The target is 3-dehydroquinate dehydratase from Lachnospiraceae.

Target sequence: MRKSIIIREMELGAGKPKTCVPITGKTEMEILKEAMLAKEGGADLVEWRVDHFVEVRNFNTVIRIAKSMREILENLPILFTFRTEGCDNAVTQEEYTAINEYVIRKEVVDMIDIELFMGDEVCQNLSRLAHKHNCVVVISNHDFDRTPNEQVIVERLCRMRELGADVPKIAVMPHNAEDVLTLLSATNQYANVHADGPLITMSMNDLGKISRVSGEIFGSALTFGSTVRSSAPGQMHLKDVEIMLDILHTRRER

Starting minibinder sequence: SDEEEIRRQLRALFREAVRLLRAMRQAKTFEDLDAVMAGVRRLRARLKRNFPGNIEAEAMLELLDYLDFKDREKRREFEEEED

Predicted structure:
């Protein structure tokens, strides 16, 4: 039986996969609007993609906005993510570390995303700091080009745990159905053989949509949905994700 | 500066939008809905008059559009309860 993690009132890793709404606003009001709509839409948590925020380098403004998000979201967890994988902007390890450390020390978010490929020292140092400040650590990796073989995926998930992740996360790009099966198989193997906590996995784009709703069976604890009408390839509206999760959920009488 | 004043005004208007959303959640009568929607109309007018084309004001107008939807939804629910 896989162990769960309790974050505020959310139990990650038990029952249905939890629904996360990414917040990608470029301005303060867009961010706060997206937080409001995520709460009204019934999301279990939000991910603040702060890399979209035009003033991300003003750390005091980031903190003020995080506090405003807390007021709107009440008890919903906030995952703070400064995403660099797949982005055009070069970010040094020093810049990446600085914003994450500042946010962790201010204790304004519940979870932090640390990119595996920032390197072992960055992952270990940020994980130790986050744990000192009662912040849950997600270590993540994104392959926007391909799906690695099953062994590589499992090894990366294990490595994220070794580096301090409470919740390892991987997203990969499928080119065919076999790639989707590879991601699902890796998820199941990790969950049954290696896991001592929750994990997050997904196969990207339209081809990988099944992986975003099947996590209760294969072992992925969290999935993403949107509240905006504009679509990204493979991302579904929160309402549709919730319907699919409900349909797939196995209810057991006790 | 003008930019700082504009931001200050927009934050104050956003707090009003949040108050209206909370009032909509708590609305239990048609009179409650009427009061919330009067506030929505005033705020929409202020945003369109004082901040035309402003991206942050547009974000708030989207929240007010959501409140229009919730108002219609709650009125249907209240009418069904009366029948």
């Amino acid at each position: 039986m896989r162990k769960s993690i309790i974050i505020r009132e959310m139990e990650l890793g038990a029952g249905k996969p939890k629904t996360c709404v990414p917040i990608t606003g470029k301005t303060e009001m867009e961010i706060l609007k997206e937080a409001m709509l995520a709460k009204e839409g019934g999301a279990d948590l939000v991910e603040w993609r702060v890399d979209h925020f035009v003033e991300v380098r003003n750390f005091n403004t980031v903190i003020r906005i995080a506090k405003s998000m807390r007021e709107i979201l009440e008890n919903l967890p906030i995952l703070f993510t400064f995403r660099t994988e797949g982005c055009d902007n070069a970010v040094t390890q020093e810049e990446y570390t600085a914003i994450n450390e500042y946010v962790i020390r201010k204790e304004v978010v519940d979870m932090i995303d640390i990119e595996l490929f920032m390197g072992d020292e960055v992952c270990q140092n940020l994980s130790r700091l986050a744990h000192k400040h009662n912040c849950v650590v997600v270590i993540s990796n994104h392959d926007f080009d391909r799906t690695p073989n099953e062994q590589v995926i499992v090894e990366r998930l294990c490595r994220m745990r070794e580096l301090g992740a409470d919740v390892p996360k991987i997203a990969v790009m499928p080119h065919n159905a076999e790639d989707v099966l590879t991601l699902l198989s890796a998820t199941n193997q990790y969950a049954n053989v290696h896991a001592d906590g929750p994990l997050i996995t997904m196969s990207m784009n339209d081809l990988g949509k099944i992986s975003r709703v099947s996590g209760e069976i294969f072992g992925s604890a969290l999935t993403f949905g949107s509240t905006v009408r504009s679509s990204a390839p493979g991302q579904m509206h929160l309402k549709d994700v919730e319907i699919m999760l409900d349909i797939l959920h196995t209810r057991r009488e006790r | 500066s003008d930019e700082e004043e504009i931001r200050r005004q927009l934050r104050a208007l956003f707090r009003e939008a949040v108050r209206l959303l909370r009032a909509m959640r708590q609305a239990k009568t048609f009179e409650d809905l009427d009061a919330v929607m009067a506030g929505v109309r005033r705020l929409r007018a202020r945003l369109k008059r004082n901040f035309p084309g402003n991206i942050e004001a547009e974000a708030m107008l989207e929240l007010l559009d959501y409140l229009d939807f919730k108002d219609r939804e709650k009125r249907r629910e209240f009418e069904e309860e009366e029948d």

All structures and outcomes here are computational, coming from prediction rather than from an assay.

## Step 1: R7L

R7, in the binder's first helix, forms a salt bridge with target E55. What happens when leucine replaces it?

The mutant outperforms the starting sequence in silico and becomes the working design. L7 has no stable target contact, but binder E56 gains a hydrogen bond to target T27. The salt bridge appears dispensable, and removing it may let the binder settle differently.

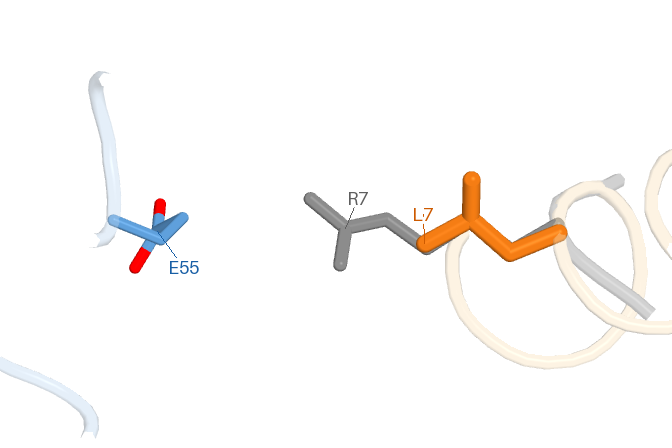
R7L is shown near target E55, with the old side chain gray, the new one orange and target residues blue. Throughout, dashed lines are the polar contacts of just the one model drawn; some don't hold up in repeat predictions, and the text doesn't count them.

## Step 2: E81A

Binder E81, late in the third helix, makes no lasting contact with the target. Does changing it to alanine matter?

The two designs perform about equally in silico, so E81 stays. A81 is also off the interface, which probably explains why the lost charge matters little.

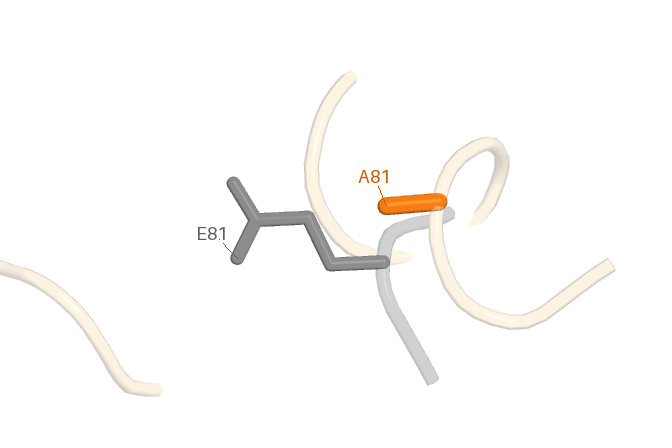
E81A is shown with no target residue close enough to draw.

## Step 3: F14I

F14, in the binder's first helix, rests against target M29, L32 and I72. How does isoleucine fare in its place?

It underperforms in silico and is dropped. I14 touches target M36 instead of those three residues. Binder V18 loses its contact with M36, while binder M60 gains one with target M29. A shorter, branched side chain probably cannot span this hydrophobic patch as the aromatic ring does.

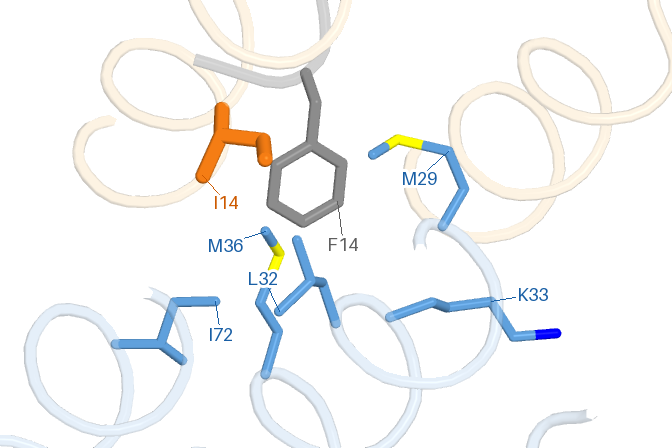
F14I is shown with target M29, L32, K33, M36 and I72.

## Step 4: E31D and M60I

Neither E31 in the binder's second helix nor M60 in its third touches the target consistently. What comes of mutating them to aspartate and isoleucine, respectively?

Together they outperform the working design in silico, and both are carried forward. D31 stays off the interface, while I60 grazes target M29. Extra hydrophobic contact there could help, but neither mutation is tested alone, so neither can take the credit.

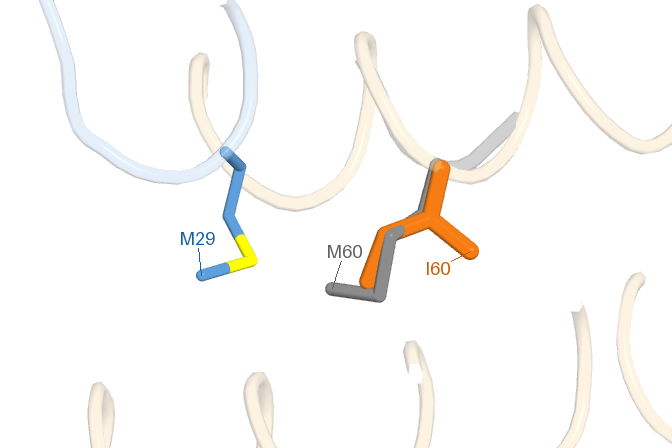
M60I is shown beside target M29.

## Step 5: F69R

Binder F69, in the third helix, has no steady partner on the target. What is the effect of exchanging its ring for a positively charged arginine?

Performance in silico is essentially unchanged, and F69 is retained. R69 finds no steady partner either, suggesting that this position contributes little to the interface.

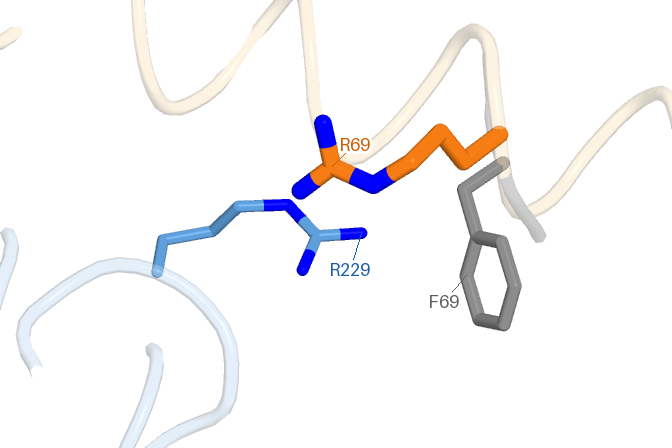
F69R is shown with target R229.

## Step 6: R25A

R25, in the binder's first helix, makes a salt bridge with target E40. How does the design respond to alanine here?

It holds level in silico, and the working design keeps R25. Alanine gives up the bridge and forms no lasting contact of its own. The charge pair may add little, as is common where water competes for surface charges.

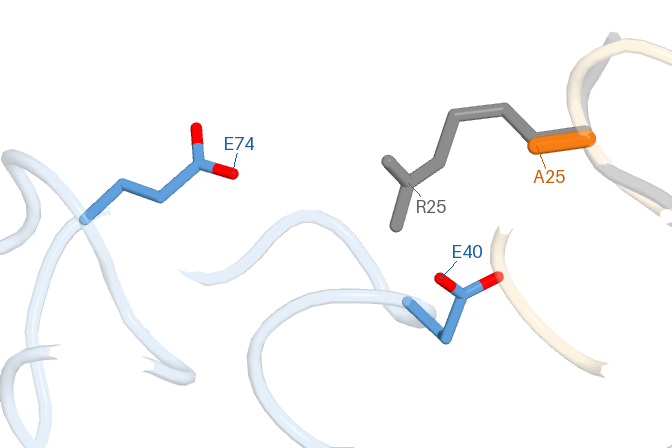
R25A is shown with target E40 and E74.

## Step 7: L63W

From the binder's third helix, L63 lies against target K33, M36 and L37. What does the larger tryptophan do here?

The mutant underperforms by a wide margin in silico and is discarded. W63 still meets K33 and M36 but trades target L37 for I72. Binder Y66 picks up target M36, while binder F14 and V18 lose target K33 and M36, respectively. The bulky ring probably crowds the site and disturbs its neighbors' packing.

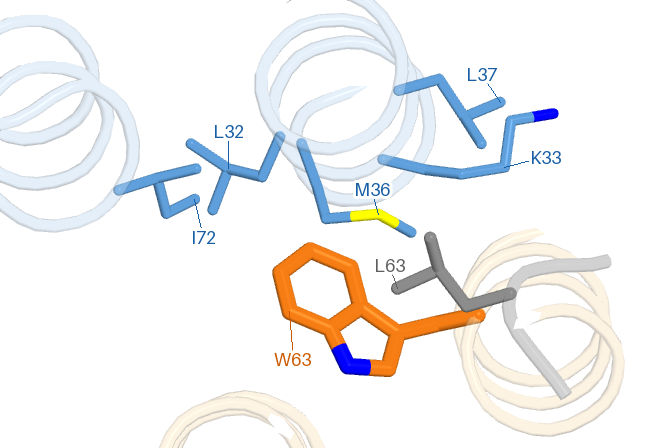
L63W is shown with target L32, K33, M36, L37 and I72.

## Step 8: A17L

A17 sits in the binder's first helix without a stable target contact. What follows from enlarging it to leucine?

In silico, leucine underperforms alanine, so A17 stays. L17 does not engage the target either, and binder F14 loses its contact with target K33. The added bulk may nudge F14, one helical turn away, though the contacts do not establish this.

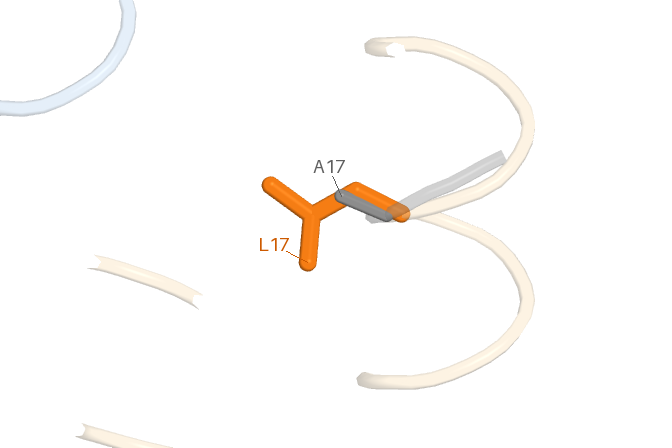
A17L is shown with no target residue within drawing range.

## Step 9: L10M and Y66V

L10, in the binder's first helix, brushes target M29, and Y66, in its third, leans on target L37 and E40. How do methionine at 10 and valine at 66 compare?

The pair underperforms in silico, and neither is kept. M10 sits more fully against M29, but V66 reaches only L37. Losing tyrosine's broad surface may outweigh the gain, and valine is generally less suited to helices, but the two mutations' effects cannot be separated.

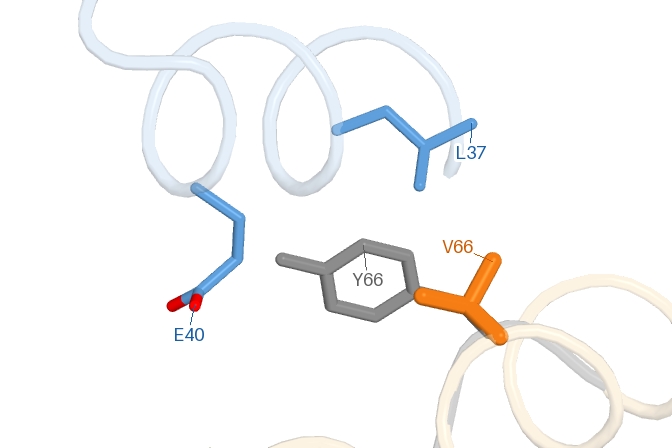
Y66V is shown with target L37 and E40.

## Step 10: L21V

Binder L21, in the first helix, contacts target M36 and E40. What happens when it is shortened to valine?

Valine outperforms leucine in silico and joins the working design. V21 keeps both contacts, and binder R22 gains a hydrogen bond to the backbone of target E71. The smaller side chain may let this part of the helix approach the target more closely.

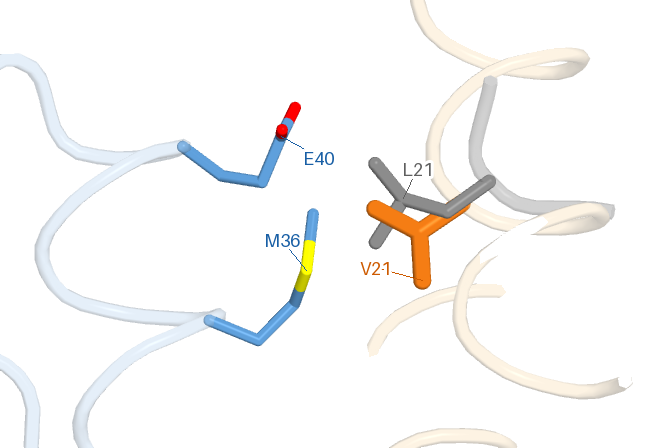
L21V is shown with target M36 and E40.

## Step 11: N50D

N50, in the binder's second helix, has no persistent target contact. Does the similarly shaped but negative aspartate make a difference?

The result is a near tie in silico, so N50 remains. D50 is also off the interface. Binder R11 and E56 stop packing against target E28 and T27, respectively, apparently at little cost.

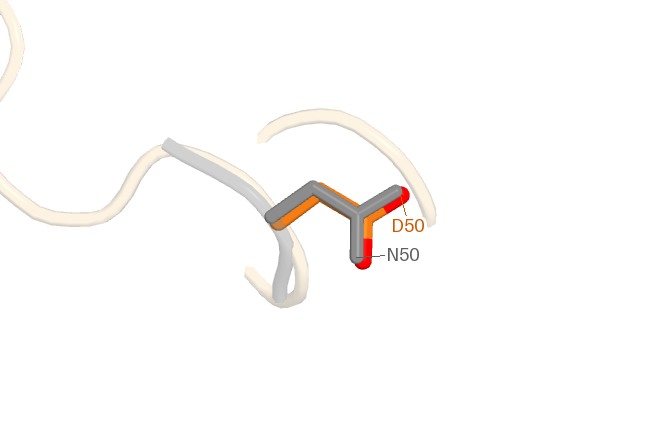
N50D is shown with no target residue near enough to include.

## Step 12: D83N

D83 ends the binder chain in a loop, with no regular target contact. What does neutralizing its side chain to asparagine do?

The mutant roughly matches the working design in silico and is not adopted. N83 finds no partner, and binder R11 again stops packing against target E28. That packing seems to matter little by itself.

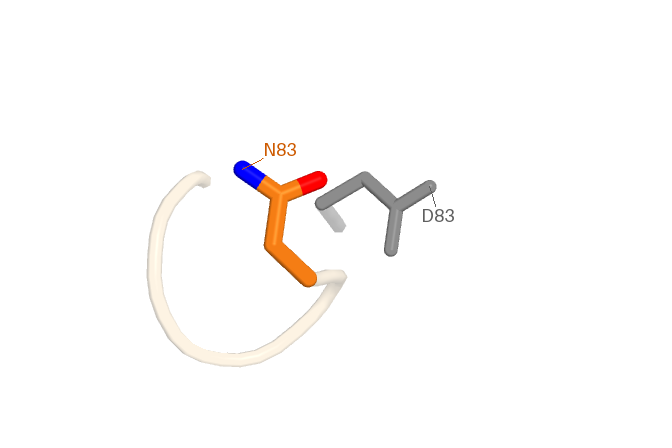
D83N is shown with no target residue close enough to appear.

## Step 13: F14G

In the working design, binder F14 nestles among target M29, L32, K33 and I72. What happens when glycine removes its side chain?

The design underperforms heavily in silico, and F14 is kept. G14 makes only glancing contact with M29. As with isoleucine, the hydrophobic patch is probably left poorly covered, and glycine's flexibility may also loosen the first helix.

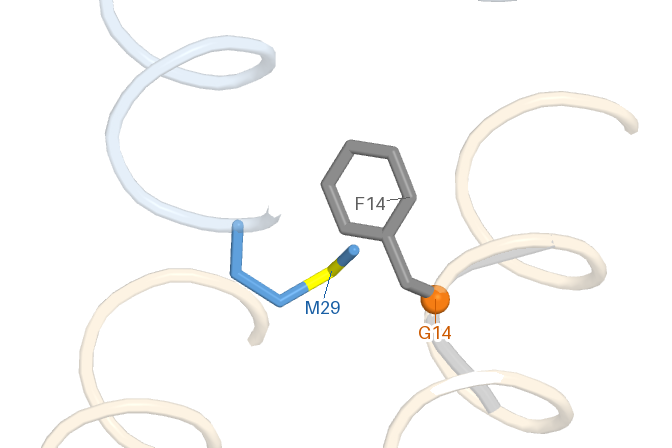
F14G is shown with target M29, with the old binder laid onto the new pose.

## Step 14: R11N

R11, in the binder's first helix, lies against target E28 and forms a salt bridge with it, but is also near the like charge of target R64. How does the shorter, neutral asparagine fare?

It underperforms in silico, so R11 stays. N11 only skims target M29. Binder R22 also loses a salt bridge with target E74, and binder E56 no longer packs against target T27. Arginine's pairing with E28 seems worth more than any relief from repulsion by R64.

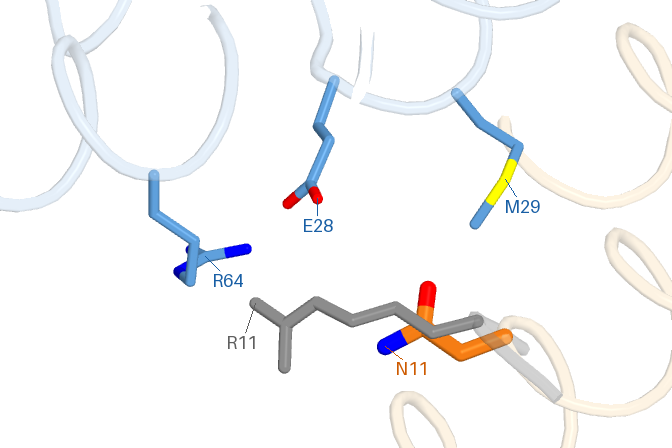
R11N is shown with target E28, M29 and R64.

## Step 15: F14P and E56L

Binder F14 covers target M29, L32, K33 and I72. Binder E56, in the third helix, rests on target T27 and M29, hydrogen bonding to T27 and to the M29 backbone. What results from proline at 14 and leucine at 56?

This combination underperforms severely in silico and is set aside. The binder cannot be placed reliably on the target, so its new contacts are unknown. Proline removes the ring and may distort the helix, while leucine's side chain cannot form hydrogen bonds. Either or both could be responsible.

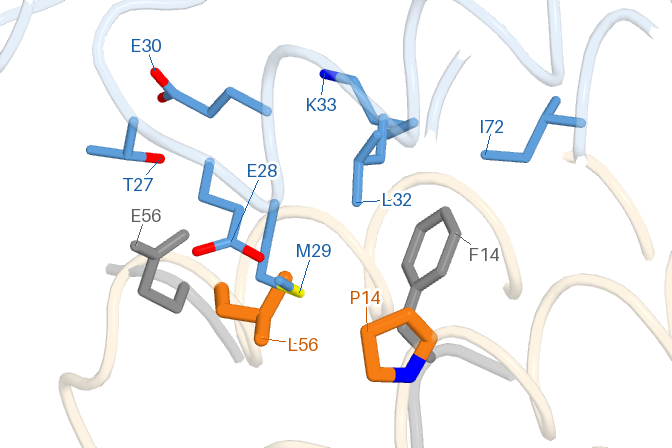
E56L and F14P are shown with target T27, E28, M29, E30, L32, K33 and I72, with the variant laid onto the earlier design's pose.

## What the predictions favor

The best design carries R7L, L21V, E31D and M60I. It far outperforms the starting design in silico, and its interface is predicted with confidence.

Final sequence: SDEEEILRQLRALFREAVRLVRAMRQAKTFDDLDAVMAGVRRLRARLKRNFPGNIEAEAILELLDYLDFKDREKRREFEEEED

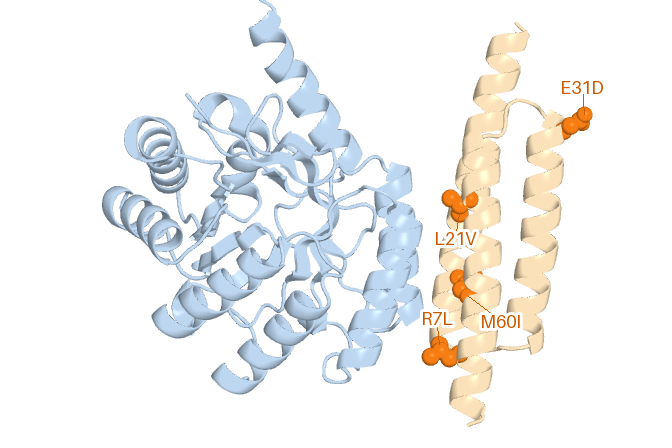
The final complex is shown with the target pale blue, the binder pale orange and the side chains that differ from the start as orange spheres.

The predictions favor a binder whose first and third helices cover the target's hydrophobic M29, L32, M36, L37 and I72. On the binder, that means an aromatic ring at 14, leucine rather than tryptophan at 63 and a compact valine at 21. Binder V18, A59, I60 and Y66 complete the packing, although none is tested alone.

Around this core, the predictions favor a long, positive side chain at binder position 11, facing target E28. The modelled interface also pairs binder E56 with target T27 and the M29 backbone, binder R22 with target E74 and the E71 backbone, and binder E62 with target K33. The salt bridges from binder R7 and R25 appear optional, and the mutations tried at binder positions 50, 69, 81 and 83 change little.

The binder changes to avoid, by these predictions, are losing the ring at 14, adding bulk at 17 or 63 and putting a short, neutral residue at 11. Shrinking Y66 or making E56 nonpolar also looks risky, though that evidence comes only from paired mutations.